Antibody Fv variants against growth inhibitor PemK

The target is growth inhibitor PemK from Alphaproteobacteria: MLYYPRPGEILICRYDEVVIEPEMRKARPALVVGPRLRRRGRLVTIVPLSTTDPEPPKAYHCRIALAEPLPLPFDSPVMWAKCDLVSSVSLDRLDRFKLPRRRGDQGRQWATGRVEPAQLRDVRAAILCGLGLDSLTKWL

The starting Fv is: VH: QVQLQQWGAGLLKPSETLSLTCAVYGGSISGYLWSWIRQPPGKGLEWIGEIYEKEYRHYNPSLKSRVTMSVDTSKNQFSLKVSSVTAADTAVYFCARQAKGKNFFAVWGKGTTVTVSS VL: QSVLTQPPSASGTPGQRVSISCSGSSSNIGINSVWWYQQLPGTAPKLLIFDNDERPSGVPDRFSGSKSGTSASLAISGLRSEDEADYYCAAFDRSLGLTVFGTGTKVTVL

Here is the predicted structure of the unmutated complex.
């Protein structure tokens, strides 16, 4: 990862090494939910996103209608943030999404996703619910 | 400025299939979530379902077994079908566009009154 | 079954302030933004307030919204005869996975 991502950015996160079930497996989109903290080093606070609807949705799940779908294979207009799985990961697990090559010999193109400020607030409310801090959502 | 025009059969008998179409003018159907919402006489609004492009559909669980939505991008239109109608399906039906990155509907059709006879 | 509850009616004389409550739960208003729609007789709903308290372009500033806990409120100050309409709150409900609308409030200008 060549830069420190900001809250509200969506990146691809590799979970697949040193994973113990029932933790997330495989590469997944991840939403950055925390700021860069002083002297924390190369750690980023994220929640994973899923195209699969939870059945039933819980207090710690947050529906996000994206303004722009993420690149294939994550091109659903709606993603669910699994906010009970909030975690800090190494910046080295994060990358931008690879875009399809354009015609000609143009360089490889890369993209990130982004949520609206109100959506990030809703995700942070769901994180509080996942931590058992539901009473604090009124202060967001 | 995007505008929605909608049409379909307004009078149905029980067990028939309700079929409505919504045409999009002044913008593209691609890249947006589209919804149908209904309002029974003298009652409030009920969300029926949403559709995005060719594959994404999400329907109200209370109606899911009877509802089908489709998109025709070549005609810039989307459609609603509700099978096995009863008098409880009598309502004004609205099509609507969801605002990008939001959950609210800012662009609405004018409504189509559907009456299911007894 | 209504998920968002509103009083069935509210009334006032021209120039008065009218407030409309919208009572929800932790699965909707408690964690999600609230919208308000105005519906004139025989017409489609018109977006009046979004993101709890923001007005679309063209909506007068005498309309205001607020949210506290699991409840929201729409206020109409300087009530005018053209404000006579039905008003609905709305929010996404996380448990149902869909948008829910309030029971509606008919505002009458006396």
């Amino acid at each position: 990862m060549l830069y420190y991502p900001r809250p509200g950015e969506i990146l691809i996160c590799r979970y697949d090494e040193v994973v113990i079930e029932p933790e997330m497996r495989k590469a997944r989109p991840a939403l950055v939910v925390g700021p860069r903290l002083r002297r924390r080093g190369r750690l980023v606070t994220i929640v994973p996103l899923s195209t699969t609807d939870p059945e039933p949705p819980k207090a710690y799940h947050c529906r996000i209608a994206l303004a722009e779908p993420l690149p294939l294979p994550f091109d659903s207009p709606v993603m669910w943030a699994k906010c009970d799985l909030v975690s800090s990961v190494s910046l080295d697990r994060l990358d931008r999404f690879k875009l399809p090559r354009r015609r000609g010999d143009q360089g490889r193109q890369w993209a990130t996703g982004r949520v609206e400020p109100a959506q990030l607030r809703d995700v942070r409310a769901a994180i509080l619910c996942g931590l058992g801090l539901d009473s604090l959502t009124k202060w967001l | 400025q995007v505008q929605l025009q909608q049409w379909g059969a307004g009078l149905l008998k029980p067990s028939e299939t309700l079929s409505l179409t919504c045409a999009v003018y002044g913008g593209s159907i691609s890249g947006y979530l589209w919804s149908w919402i209904r309002q029974p006489p003298g009652k409030g609004l009920e969300w029926i379902g949403e559709i995005y492009e060719k594959e994404y559909r999400h329907y109200n669980p209370s109606l899911k077994s009877r509802v089908t939505m489709s998109v025709d991008t070549s005609k810039n239109q989307f459609s609603l079908k509700v099978s096995s109608v009863t008098a409880a399906d009598t309502a004004v039906y609205f099509c609507a566009r969801q605002a990008k990155g939001k959950n609210f509907f800012a662009v609405w059709g004018k409504g189509t009154t559907v009456t299911v006879s007894s | 079954q209504s998920v968002l509850t509103q009083p069935p009616s509210a009334s006032g004389t021209p120039g008065q302030r009218v407030s409309i409550s919208c009572s929800g739960s932790s699965s909707n208003i408690g964690i999600n933004s609230v919208w308000w729609y105005q519906q004139l007789p025989g017409t489609a709903p018109k977006l009046l307030i979004f993101d709890n308290d923001e007005r679309p372009s063209g909506v007068p500033d005498r309309f205001s919204g607020s949210k506290s806990g699991t409840s929201a409120s729409l206020a109409i100050s300087g009530l005018r005869s053209e404000d006579e309409a039905d008003y609905y709150c709305a929010a996404f409900d996380r448990s149902l996975g869909l948008t829910v609308f309030g029971t509606g409030t008919k505002v009458t200008v006396l």

Every structure and outcome here is a prediction, and none comes from a binding experiment.

1. H:Lys100Arg in CDR-H3 is predicted to be harmless. (H: and L: mark the antibody's heavy and light chains, each numbered sequentially; unprefixed residues are PemK's.) Either side chain rests against Ala67 and pairs with Glu68, so the two positive groups seem interchangeable. The starting Fv remains the template, the best design so far.

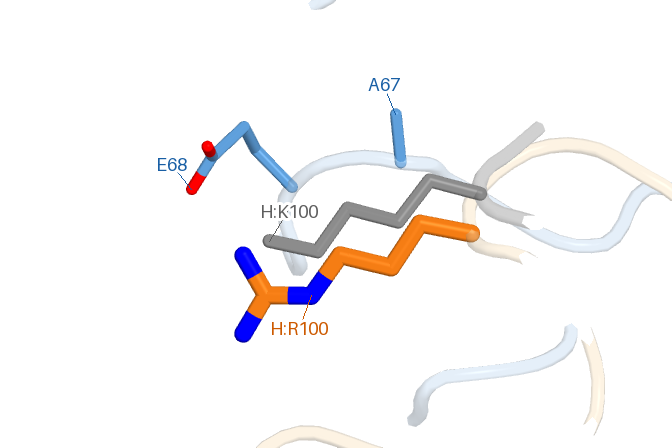
H:Lys100Arg, with the old side chain gray, the new one orange, and target residues Ala67 and Glu68 blue. These views use one predicted model apiece and draw its polar contacts as dashes; the text follows the consensus of the predictions, so the two can differ.

2. Combining H:Glu50Asn and H:Tyr52Met in CDR-H2 is predicted to be very harmful. In the template, the glutamate forms a salt bridge with Arg63 and the tyrosine lies against Pro77. Neither replacement can be placed reliably. Losing the charge, the ring or both could be responsible.

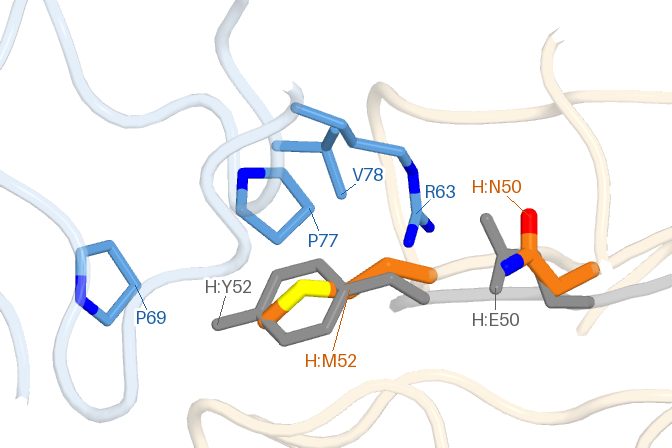
H:Glu50Asn and H:Tyr52Met with target residues Arg63, Pro69, Pro77 and Val78.

3. L:Ile31Leu in CDR-L1 is predicted to be helpful. Isoleucine contacts Ala125, whereas leucine reaches Ala59, Cys129 and Thr137. Branching farther from the backbone probably suits this patch of small side chains. This design becomes the template.

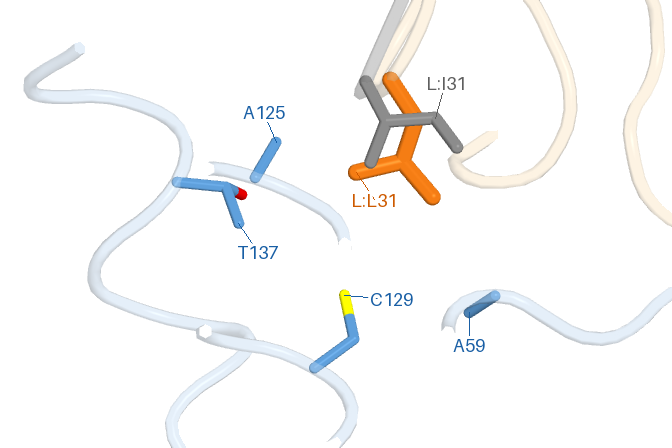
L:Ile31Leu among target residues Ala59, Ala125, Cys129 and Thr137.

4. For L:Arg94Gln in CDR-L3, the predicted effect is harmful. Arginine hydrogen-bonds to the backbone of Ala59, His61 and Asp122 and leans on Cys62. Glutamine keeps only the His61 bond, which may account for the decline, while L:Leu31 trades Thr137 for Ala125.

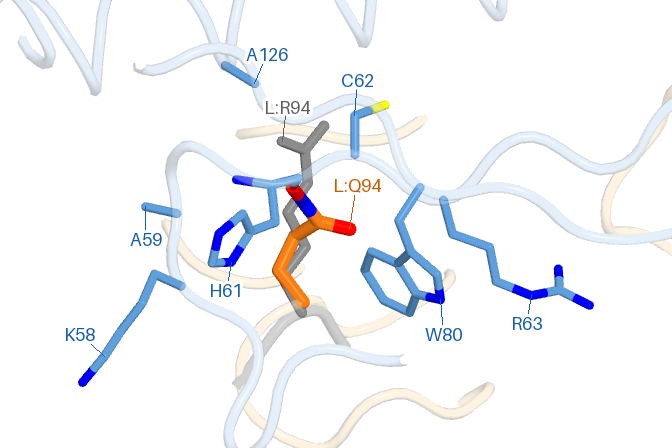
L:Arg94Gln near target residues Ala59, His61 and Cys62.

5. L:Phe92Gln, also in CDR-L3, is predicted to be harmless. The ring sits against Arg63 and Trp80, while glutamine only grazes Arg63. The contacts do not explain why losing that packing costs so little. The template keeps phenylalanine.

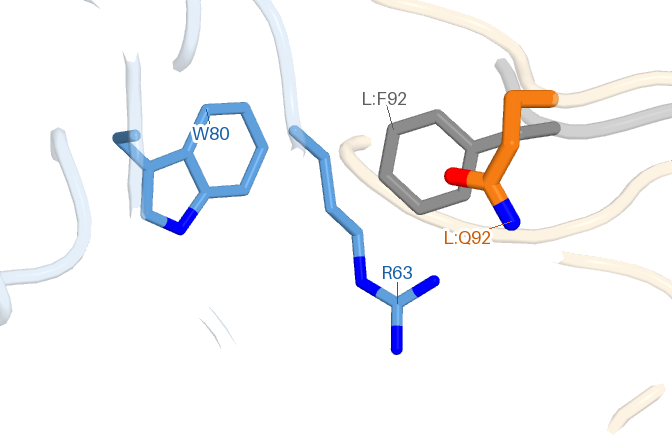
L:Phe92Gln beside target residues Arg63 and Trp80.

6. L:Arg94Asn is predicted to be helpful and joins the template. Asparagine settles against Ala59 and keeps only that one of arginine's backbone bonds. Elsewhere, hydrogen bonds appear from H:His58 to Asp53, H:Gln98 to Arg63 and the L:Gly30 backbone to Thr137, while H:Tyr56 loses Pro77 and H:Lys100 loses its Glu68 salt bridge. Since glutamine was harmful here, the shorter amide may let the whole Fv sit better.

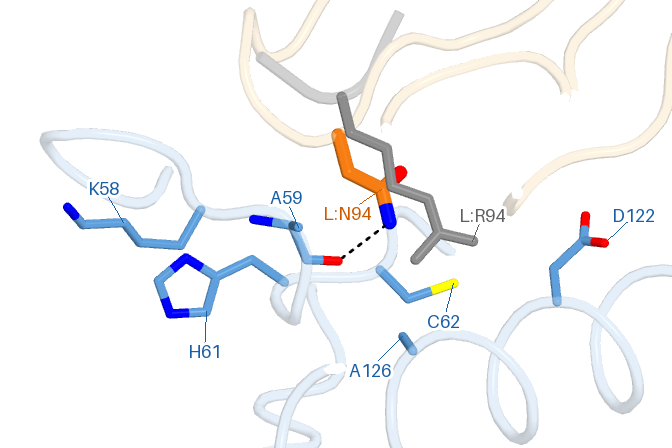
L:Arg94Asn with target residues Ala59, His61, Cys62 and Asp122.

7. In CDR-H2, H:His58Arg is predicted to be harmful. The hydrogen bond to Asp53 goes, and the new positive charge lands near Arg63. Repulsion with little compensation is a plausible cause, even though H:Tyr56 regains Pro77.

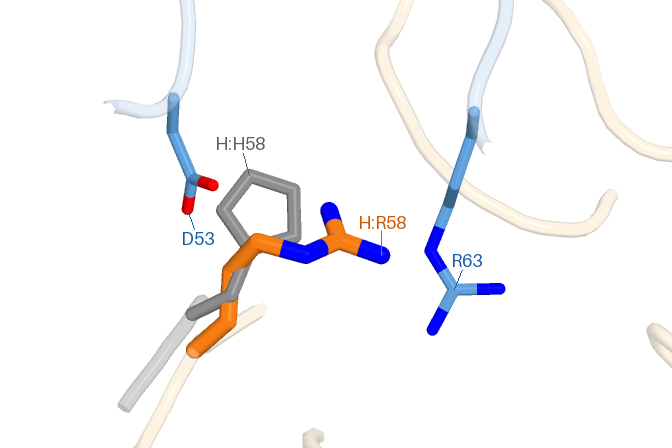
H:His58Arg with target residues Asp53 and Arg63.

8. Together, L:Gly30Tyr in CDR-L1 and L:Ser95Val in CDR-L3 are predicted to be harmless. In place of glycine's backbone bond to Thr137, tyrosine hydrogen-bonds to Thr137 and the backbone of Asp134 and Ser135, and lies against Asp134 and Thr137. Valine meets Ala59 more fully than serine does, and H:Asn103 gains contacts with Arg63. These extra contacts bring no clear benefit, so neither mutation is kept.

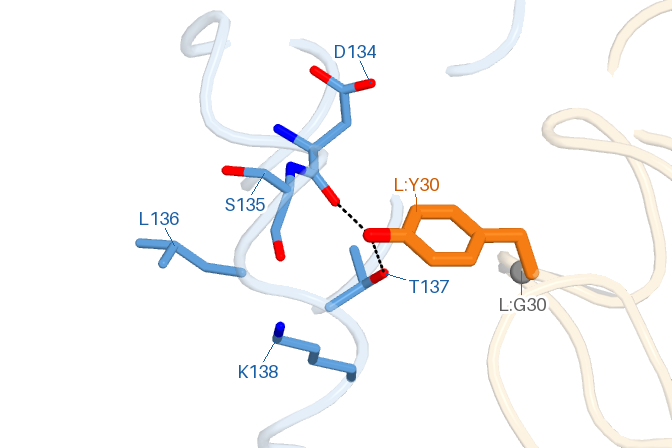
L:Gly30Tyr along target residues Asp134 to Lys138.

9. L:Leu31His is predicted to be very harmful. Leucine contacts Ala59, Ala125 and Cys129, while histidine shifts to Ala125 and Ala126. L:Asn94 also loses Ala59 and H:Gln98 loses its Arg63 bond, although H:Tyr56 recovers Pro77 and H:Lys100 recovers Glu68. A polar ring probably fits this largely nonpolar patch poorly.

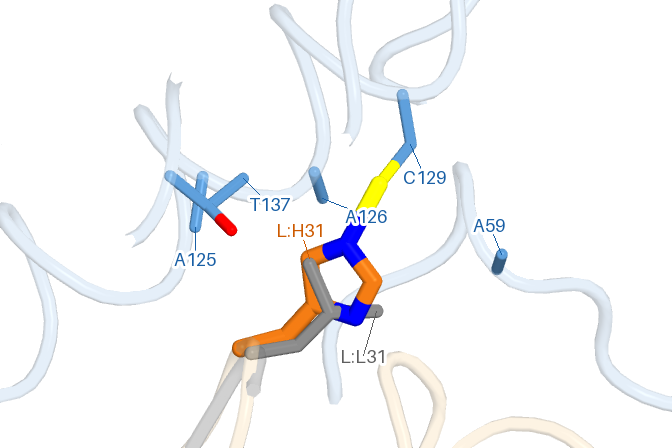
L:Leu31His among target residues Ala59, Ala125, Ala126 and Cys129.

10. With H:Tyr52Gly, the predicted effect is very harmful. Glycine makes no lasting contact where the ring covered Pro77. The hydrogen bonds of H:His58 to Asp53, L:Gly30 to Thr137 and L:Asn94 to Ala59 also vanish, and new contacts, including a salt bridge from H:Lys54 to Asp75, do not compensate. Aromatic rings pack well against proline, and this one may steady the whole interface.

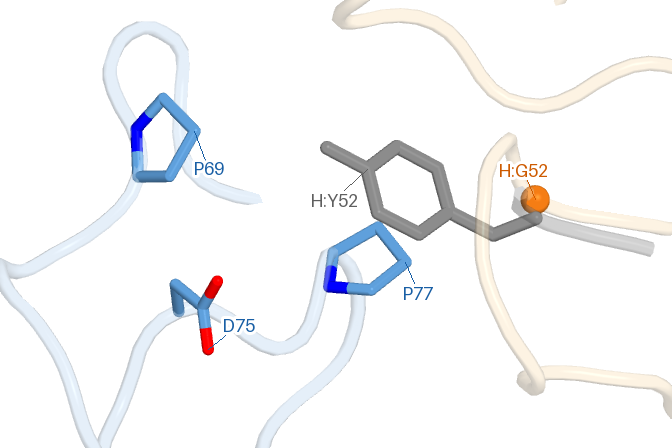
H:Tyr52Gly near target residues Pro69, Asp75 and Pro77.

11. Pairing H:Leu33Ile in CDR-H1 with H:His58Arg is predicted to be harmless. Isoleucine keeps leucine's Pro77 contact but loses Val78. The arginine is still near Arg63, but unlike in design 7 it forms a salt bridge with Asp53 and rests on Trp80, which may offset the repulsion. The template is unchanged.

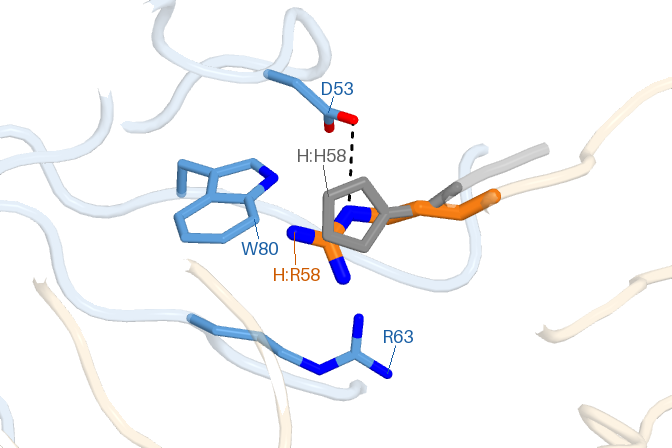
H:His58Arg with target residues Asp53, Arg63 and Trp80.

12. L:Ser95Ala is predicted to be harmful. Both residues only brush Pro57, Lys58 and Ala59, so the local contacts offer no explanation. L:Lys67 does come close to the similarly charged Arg121, which might contribute.

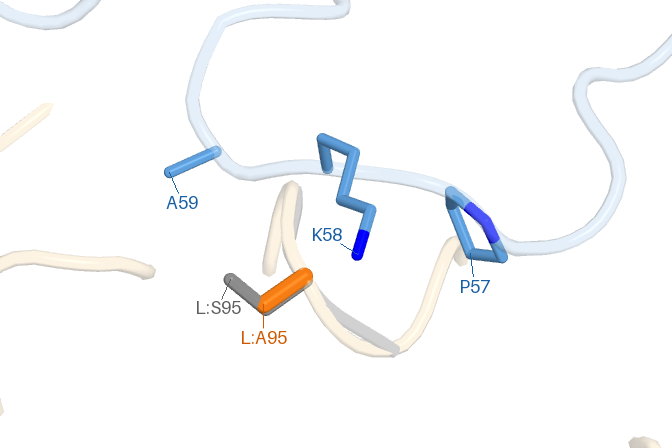
L:Ser95Ala beside target residues Pro57, Lys58 and Ala59.

13. H:His58Glu is predicted to be very harmful. A hydrogen-bond partner for Asp53 becomes a negative charge that probably repels it. As in design 9, H:Gln98 loses its Arg63 bond and L:Asn94 loses Ala59, while H:Tyr56 and H:Lys100 regain contacts.

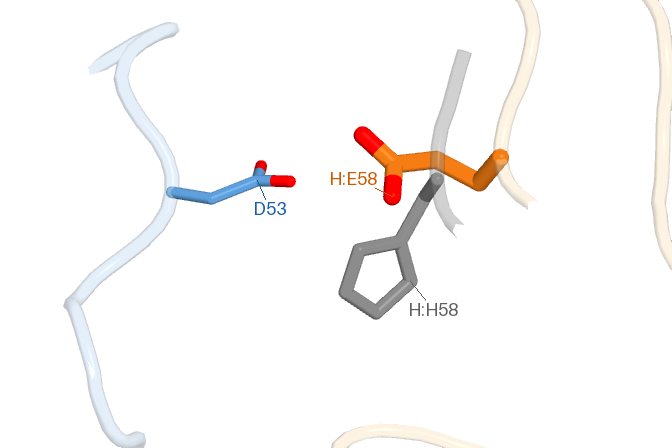
H:His58Glu next to target residue Asp53.

14. H:Glu55Arg with H:His58Arg, both in CDR-H2, is predicted to be helpful, and the pair enters the template. H:Glu55 has no stable partner, whereas H:Arg55 forms a salt bridge with Asp75. H:Arg58 exchanges histidine's hydrogen bond for packing against Asp53 and Trp80, still near Arg63. Since H:His58Arg alone was harmful on the same template, H:Glu55Arg appears to make the difference, though it is not tested by itself.

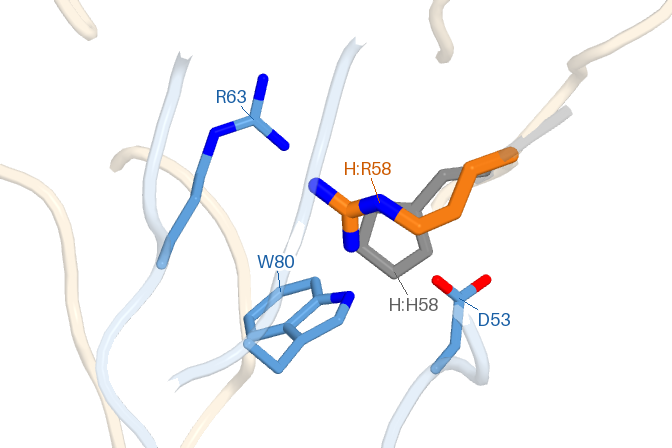
H:His58Arg among target residues Asp53, Arg63 and Trp80.

15. The combination of L:Leu31Pro and L:Asn94Thr is predicted to be very harmful. Proline gives up leucine's packing against Ala59 and Ala125, only skimming Asp122 and Ala125. Threonine loses the Ala59 backbone bond, and H:Arg58 comes away from Asp53 and Trp80. The two mutations' effects cannot be separated.

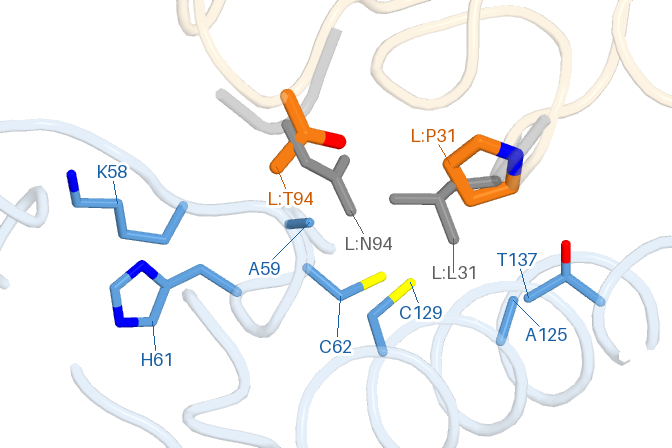
L:Leu31Pro and L:Asn94Thr near target residues Lys58, Ala59, His61 and Ala125.

16. L:Leu31Trp is predicted to be very harmful. Tryptophan keeps Ala59 and Ala125 and adds Cys129, Asp134 and Thr137. However, H:Arg58 loses its packing against Asp53 and Trp80, and H:Gln98 loses its Arg63 bond. The bulky ring may gain local contact by displacing the heavy chain.

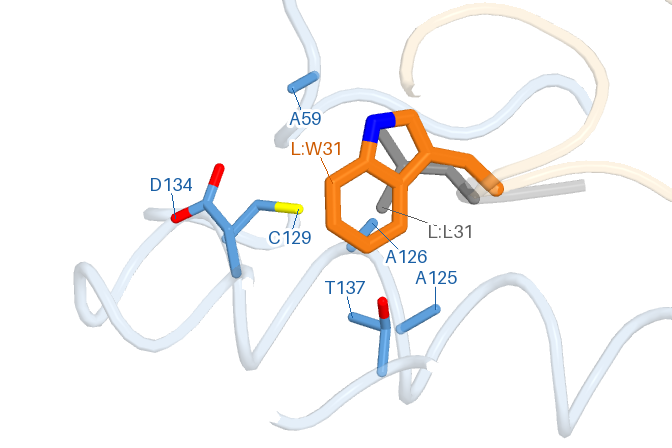
L:Leu31Trp among target residues Ala59, Ala125, Cys129, Asp134 and Thr137.

Design 14 is the best overall. It carries L:Ile31Leu, L:Arg94Asn, H:Glu55Arg and H:His58Arg, and is predicted to be far better than the start, with a confidently modelled interface.

Its sequence is: VH: QVQLQQWGAGLLKPSETLSLTCAVYGGSISGYLWSWIRQPPGKGLEWIGEIYEKRYRRYNPSLKSRVTMSVDTSKNQFSLKVSSVTAADTAVYFCARQAKGKNFFAVWGKGTTVTVSS VL: QSVLTQPPSASGTPGQRVSISCSGSSSNIGLNSVWWYQQLPGTAPKLLIFDNDERPSGVPDRFSGSKSGTSASLAISGLRSEDEADYYCAAFDNSLGLTVFGTGTKVTVL

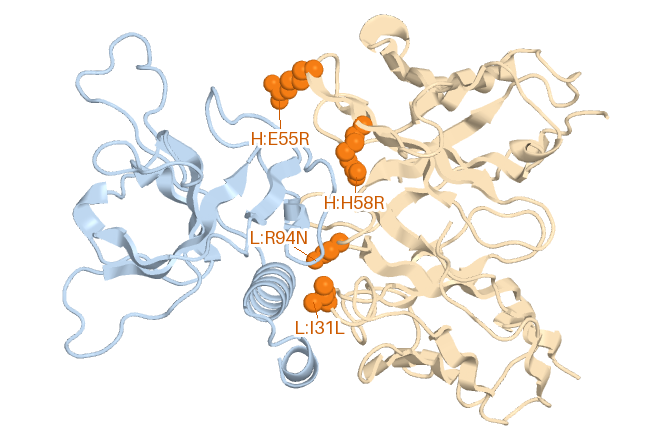
The whole final complex, with PemK pale blue, the Fv pale orange and the side chains that differ from the start as orange spheres.

On the heavy chain, the predictions favor an aromatic ring at H:52 over Pro77, with H:Leu33 and H:Tyr56 covering Pro77 and Val78. The best design surrounds Arg63 with acidic H:Glu50 and the amides H:Gln98 and H:Asn103, though none of these is tested alone. It also places positive side chains opposite the target's acids: H:Arg55 at Asp75, H:Lys102 at Glu116, and H:Lys100 at Glu68, where arginine does about as well. H:58 suits histidine, or arginine when an accompanying mutation appears to let it reach Asp53 and Trp80.

On the light chain, the predictions favor leucine at L:31 against Ala59 and Ala125, a short amide at L:94 bonded to the Ala59 backbone, and serine over alanine at L:95. L:92 accepts phenylalanine or glutamine. They argue against histidine or tryptophan at L:31, glutamine at L:94, glutamate at H:58 and glycine at H:52. Extra local contacts are a poor guide on their own, so check what each mutation does to the rest of the modelled interface.